Mutating a minibinder against a LuxR family regulator

The target is a LuxR family transcriptional regulator from Bacteroidota.

Target sequence: MNRKITLAIVDDHPIVVQGLQMILTNNSEINVTGCFTSGSDFIEFLKNNEVDIVLLDVMLPDGNGMDLCKEIKSISPNICVLALSNHSERSIVMQMLQNGASGYLLKNVSVQELTSCIYDALNGEVAFSKAVKEILARPSANDLKGIPQLTKREKEVLQLIAEGKTTALMAKHLFVSPLTIETHRRNLLQKFEVKNVASLIKIAADQGLLKFIG

Starting binder: MSFDDDDLDLSDEEFMRLAVEFMRDHYRRHGPENFMEFLNWIQELYEENPPELRRLLREFRRRR

Here is the predicted structure of the unmutated complex.
């Protein structure tokens, strides 16, 4: 009944890990059982160790924290994943929740608010810092419309546009006519309700539809 | 201005020890209310201006 909460920290900044560990070990109800600068090290740890809650940095070098959150939940469905991030974009917050996160906090929260969110998540509530609650309380035009449905070919064309390929190169790569490429481009602009390629790339990136370029 | 050889040769181990002490000192002096904001500021310095962070840690060592 009164056993300590087992907590892990995953953040690729060793100074942040040390600072979080320092403040959390001041709480007699929390046992920081592991600190990790990579997602793969944490996944290995989970093979032989139980963790009640993990503070997870959304932006990790060996994989983004959104993919890691999904992997953690697939391995240990009962673990609470609390996202901790400097990024407050609504789409990122919503994606983390969709991937099974138990909450989302900005890194500028107070220690008291961090601790409160830890308890809220462990009690089965979805925990948010005040700033994130305000973001989620506002309707967004993009959220109301949803993400456009793209055909398989449209996804391929979108990615090549973002990579800077010309119409001729895209046509050659996909074994279609240049006219077919222009039709797909027009359809993409219409589906995203934008007037030009620069706006198309920006909104597609904002919605998480592009693979890493480079 | 010239650097002392000891100041210029902060090892990775000494850097982390001083960083922890610096963070602990801030928590003691200013409490928990703004500590996470301070921690985030330290992370930002580490990423964007590492020499300034090292300078602050050396200055912290001299003053305590």
């Amino acid at each position: 009944m009164n056993r300590k909460i087992t907590l892990a920290i995953v953040d690729d900044h060793p100074i942040v890990v040390q600072g979080l560990q320092m403040i959390l070990t001041n709480n007699s109800e929390i046992n920081v059982t592991g600190c990790f600068t990579s997602g793969s090290d944490f996944i290995e740890f989970l093979k032989n160790n139980e963790v009640d809650i993990v503070l997870l940095d959304v932006m990790l070098p060996d994989g983004n924290g959104m993919d890691l959150c999904k992997e953690i939940k697939s391995i240990s469905p009962n673990i609470c994943v609390l996202a901790l991030s400097n990024h407050s974009e609504r789409s990122i917050v919503m994606q983390m929740l969709q991937n099974g996160a138990s909450g989302y906090l900005l890194k500028n929260v107070s220690v008291q608010e961090l601790t409160s969110c830890i308890y809220d998540a462990l009690n089965g509530e979805v925990a948010f810092s005040k700033a994130v609650k305000e973001i989620l309380a506002r309707p967004s035009a993009n959220d109301l419309k949803g993400i456009p449905q793209l055909t398989k070919r449209e996804k391929e064309v979108l990615q090549l546009i973002a990579e800077g390929k010309t119409t001729a190169l895209m046509a050659k790569h996909l074994f279609v006519s240049p006219l077919t490429i222009e039709t797909h481009r027009r359809n993409l602009l219409q589906k995203f309700e934008v007037k030009n390629v620069a706006s198309l790339i920006k909104i597609a990136a904002d919605q998480g539809l592009l693979k890493f370029i480079g | 201005m010239s650097f002392d050889d000891d100041d210029l040769d902060l090892s990775d181990e000494e850097f982390m020890r001083l960083a922890v002490e610096f963070m602990r000192d801030h928590y003691r002096r200013h409490g928990p209310e703004n500590f996470m904001e301070f921690l985030n500021w330290i992370q930002e310095l580490y990423e964007e201006n590492p020499p300034e962070l090292r300078r602050l840690l050396r200055e912290f060592r001299r003053r305590r």

None of these binders has been made or assayed, so every structure and binding effect is a prediction.

1. Binder E47 hydrogen-bonds to target H13. What happens when E47D shortens it?

Prediction: The variant is superior by the score and becomes the parent, the design on which further mutations are made. D47 keeps the bond, while binder Q43 loses its own bond to H13 and binder Y46 leaves target I15. These contacts do not explain the gain.

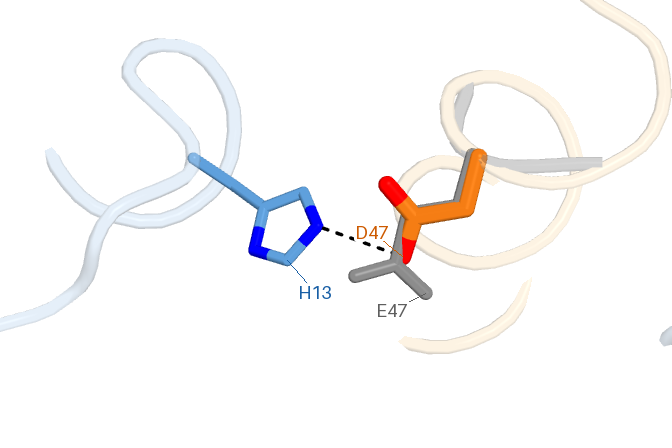
E47D beside target H13, with the old side chain gray, the new one orange and the target blue. In every panel, a dashed line is a polar contact in that particular model; the text follows the consensus of the predictions, so the two can differ.

2. Binder M23 touches target I15 and G19, R24 meets target M22, and N40 hydrogen-bonds to target N86. How do M23W, R24I and N40Y fare together?

Prediction: The calculation strongly disfavors them, and the parent stays. No reliable binding arrangement emerges. The new rings may crowd the interface, but no single mutation can be blamed.

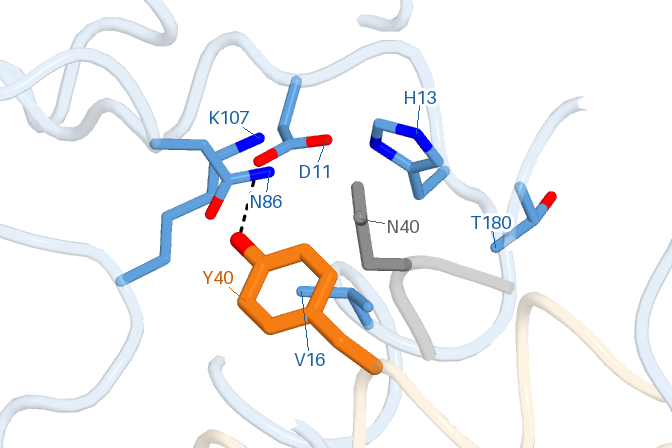
N40Y among target H13, V16, N86 and K107.

3. Binder L39 lies against target I15, V16, G19 and L20, W41 contacts target F175 to S177, and Q43 hydrogen-bonds to target K107. What follows from L39M, W41F and Q43Y?

Prediction: The variant is inferior by the score. M39 reaches only V16 and G19, F41 has no lasting contact, and Y43 lacks the K107 bond. Any of these losses could contribute.

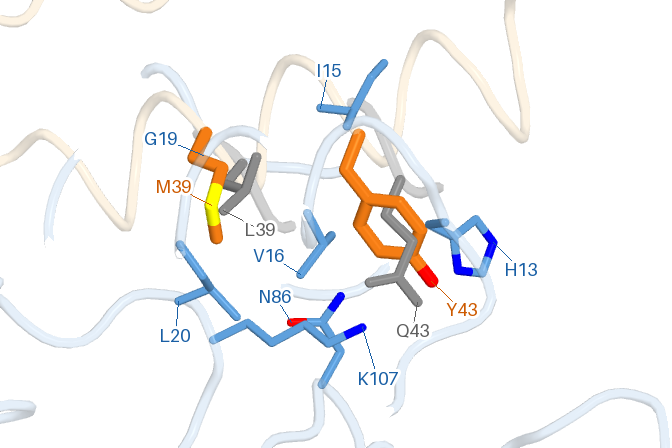
L39M and Q43Y with target H13, V16, G19 and K107.

4. Binder P32 sits in a loop against target V111. What does P32I do?

Prediction: It is predicted to destabilize the complex. I32 still touches V111, so contacts offer no explanation. Proline's rigidity may help shape the turn into the binder's third helix.

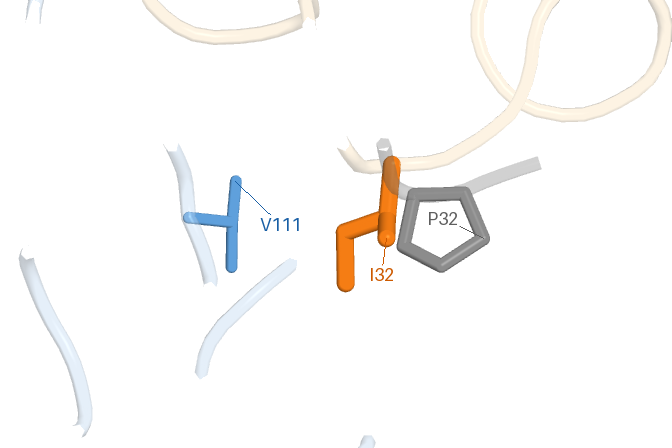
P32I next to target V111.

5. Binder L39, on the third helix, faces target I15, V16, G19 and L20. What is the effect of L39V?

Prediction: The variant is far superior by the score and becomes the parent. V39 gives up L20 but keeps the others. Binder M23 gains target M22, M36 gains target I23, and Q43 bonds to the target's I15 backbone, although binder F15, M16 and A19 lose contacts. A shorter side chain may let the helix settle closer to the target.

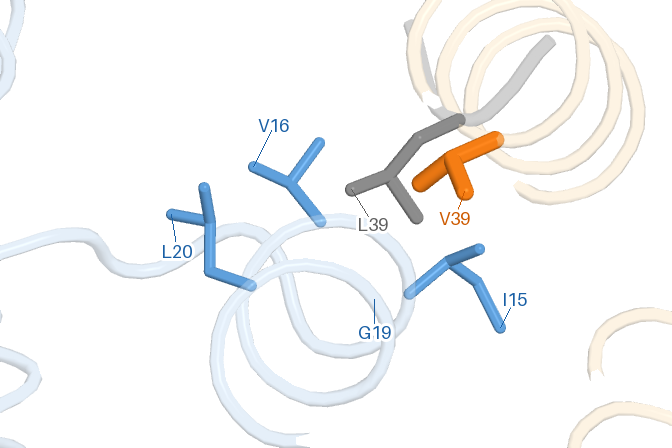
L39V facing target I15, V16, G19 and L20.

6. Binder F35 covers target G19, M22 and I23, I42 touches target I15, and Q43 hydrogen-bonds to the backbone of target I15 and V16. How do F35Y, I42L and Q43Y compare?

Prediction: Together they are predicted to destabilize the complex greatly. Y35 bonds to the G19 backbone and Y43 to target H13, but the glutamine's backbone bonds vanish and L42 only grazes I15. The new hydrogen bonds apparently cannot make up for the altered fit.

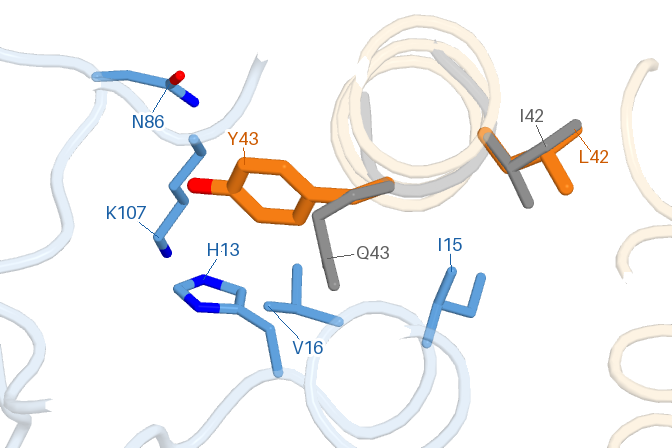
Q43Y and I42L near target H13, I15 and V16.

7. Binder Q43 also nestles against target H13, I15 and V16. What if Q43W is the only mutation?

Prediction: It is heavily disfavored by the calculation. The binder can no longer be placed with confidence. Tryptophan is probably too large here and cannot reproduce the amide's backbone bonds.

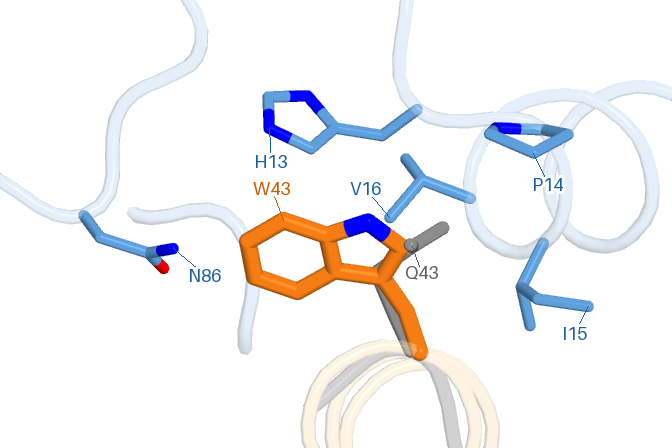
Q43W overlaid on the parent's pose, near target H13, P14, I15 and V16.

8. The ring of binder F35 spans target G19, M22 and I23. What does F35V change?

Prediction: The variant is about level by the score, and the parent stays. V35 touches only target I23, but binder M23, Y27 and M36 pick up target G19, M22 and V109, respectively, which may compensate.

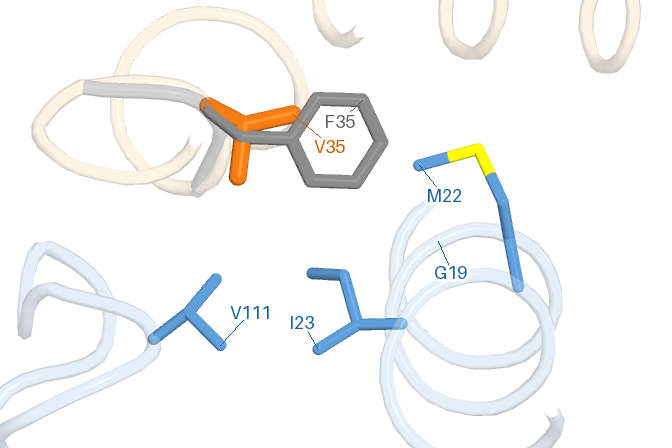
F35V with target G19, M22, I23 and V111.

9. Binder M36 reaches target L20, I23 and N108. How does M36H fare?

Prediction: It is far inferior by the score. H36 hydrogen-bonds to the N108 backbone but loses L20 and I23. This hydrophobic patch seems to suit a flexible, nonpolar chain better than a polar ring.

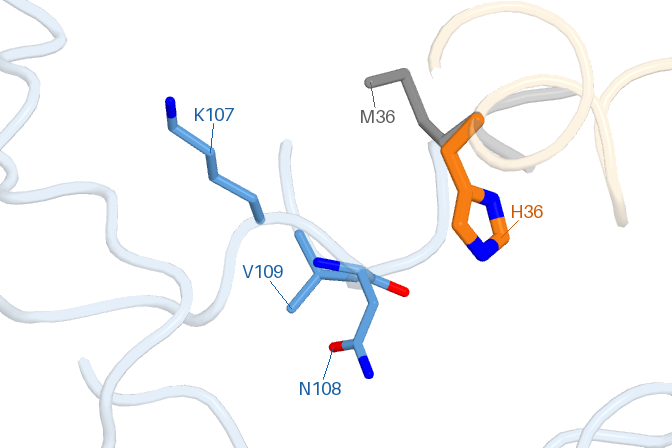
M36H beside target K107, N108 and V109.

10. Binder M23 contacts target I15 and M22, M36 meets target L20, I23 and N108, and Q43 bonds to the target backbone. What comes of M23S, M36R and Q43N?

Prediction: The combination is predicted to destabilize the complex severely. No dependable pose is found. Lost nonpolar surface, a charge in a hydrophobic patch and a shorter amide are all plausible causes.

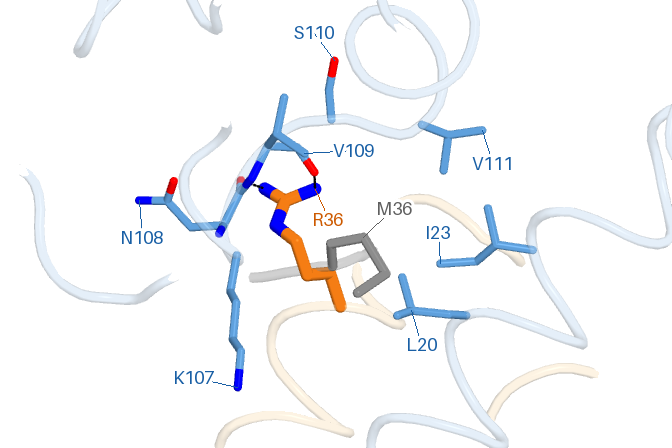
M36R among target L20, I23, N108 and V111.

11. Binder Y27, on the second helix, rests against target I23. What does Y27L do?

Prediction: The calculation favors it, and it becomes the parent. L27 makes no persistent target contact, while binder V20 now reaches target M22. Removing the ring may let this helix sit more comfortably.

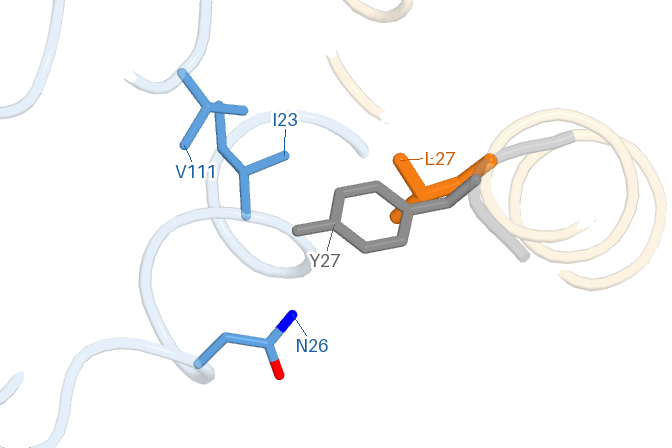
Y27L with target I23, N26 and V111.

12. Binder N40 touches target K107 and hydrogen-bonds to its backbone. What is the effect of N40V?

Prediction: The score is essentially unchanged, and the parent is kept. V40 touches K107 without the bond, suggesting that this bond adds little overall.

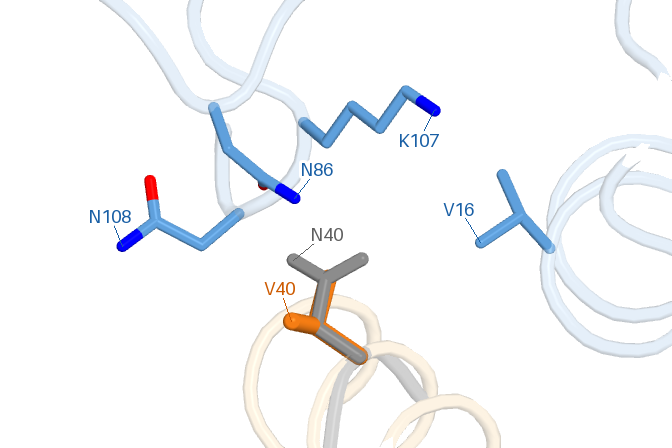
N40V near target V16, N86, K107 and N108.

13. Binder R24 and E33 just brush target M22 and S110, respectively, and I42 leans on target I15. How do R24K, E33N and I42W fare?

Prediction: The variant is strongly disfavored by the calculation. K24 meets M22 more fully, N33 still skims S110, and W42 stays on I15. The contacts do not account for the drop; tryptophan's bulk is one untested possibility.

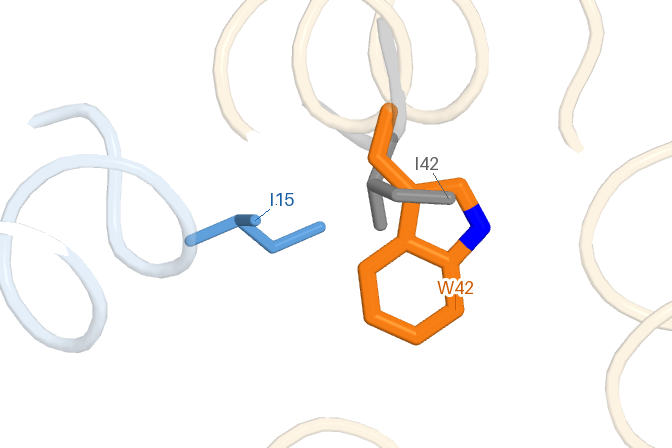
I42W beside target I15.

14. Binder R24 makes only glancing contact with target M22. What happens with R24W?

Prediction: It is inferior by the score. W24 does lie against M22, so added contact alone is not enough. A charged side chain may suit this edge of the interface better than a large aromatic one.

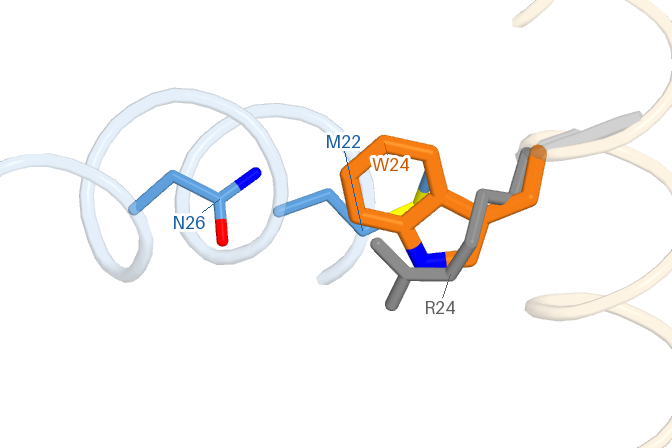
R24W near target M22 and N26.

15. Binder M23 touches target I15 and M22, N40 bonds to the target's K107 backbone, and E59, on the fourth helix, has no regular partner on the target. What do M23I, N40V and E59A do together?

Prediction: They are predicted to stabilize the complex, and all three enter the parent. Binder I23 adds target Q18, V40 stays against K107, A59 remains off the interface, and binder M36 gains target G19. Since N40V alone is neutral, better packing at position 23 is a plausible cause, but the effects are not separated.

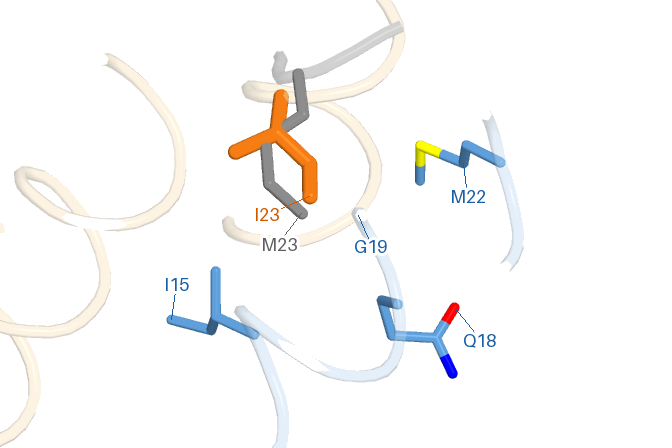
M23I with target I15, Q18, G19 and M22.

16. Binder E48, on the third helix, has no sustained contact with the target. What does the charge reversal E48K do?

Prediction: The calculation shows no clear preference, and the parent stays. K48 is likewise unengaged, which probably explains the tolerance, although binder V40 gains target N108.

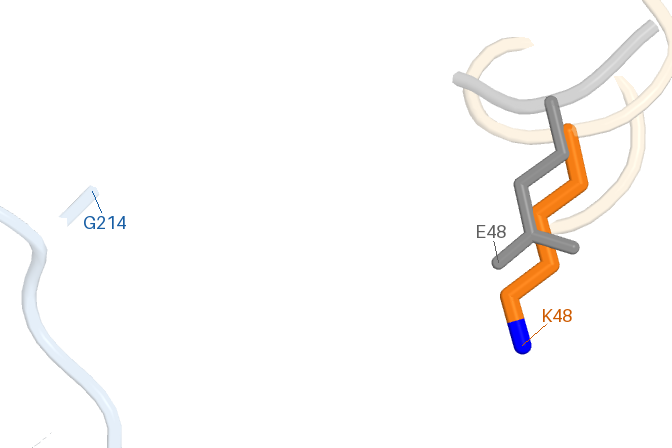
E48K with target G214.

17. Binder V39 sits against target I15, V16 and G19. How does V39F compare?

Prediction: It is predicted to destabilize the complex sharply. No convincing pose remains. Given that valine also outperforms leucine, the space here probably cannot take a ring.

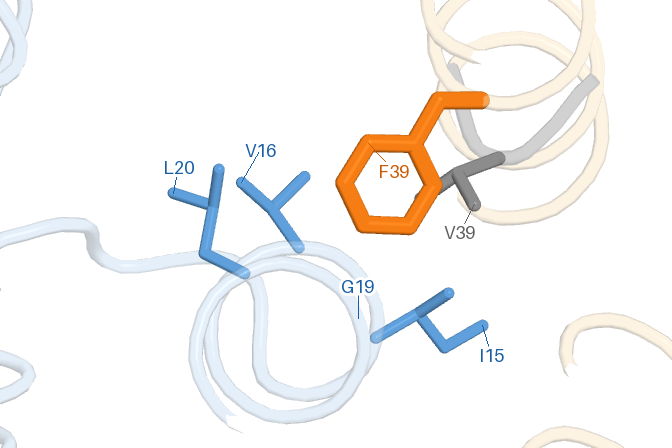
V39F facing target I15, V16, G19 and L20.

The best design overall is variant 15, which carries M23I, Y27L, L39V, N40V, E47D and E59A. It is far superior to the starting binder by the score, and its interface is predicted with confidence.

Final binder: MSFDDDDLDLSDEEFMRLAVEFIRDHLRRHGPENFMEFVVWIQELYDENPPELRRLLRAFRRRR

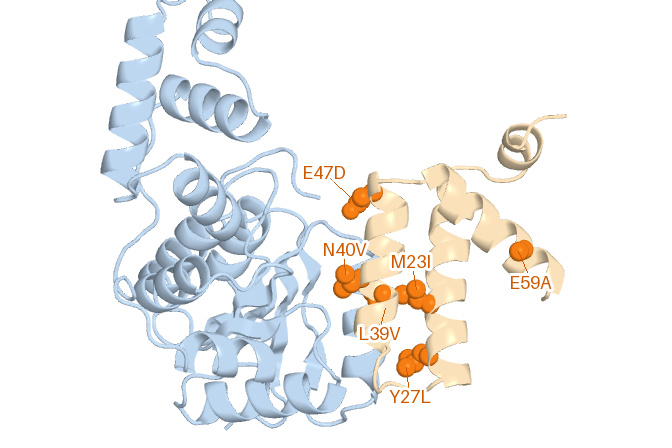
The final complex, with the target pale blue, the binder pale orange and the mutated side chains as orange spheres.

The predictions favor a binder that lays a compact nonpolar surface along the target helix from P14 to I23. The binder's third helix carries most of this interface. It does best with a small valine at 39 opposite target G19, a flexible methionine at 36 reaching target L20 and I23, and glutamine at 43 bonding to the backbone of target I15 and V16. Binder I42 and Y46 cover target I15. On the second helix, binder M16, V20, I23 and R24 together meet target P14, I15, Q18 and M22.

Leucine is favored over tyrosine at binder position 27, proline over isoleucine at 32, and aspartate over glutamate at 47. Positions 35 and 40 tolerate valine, and 48 tolerates lysine. The predictions argue against large aromatic residues at 24, 39 and 43 and against a polar ring at 36, where a new hydrogen bond appears to be a poor exchange for hydrophobic contact.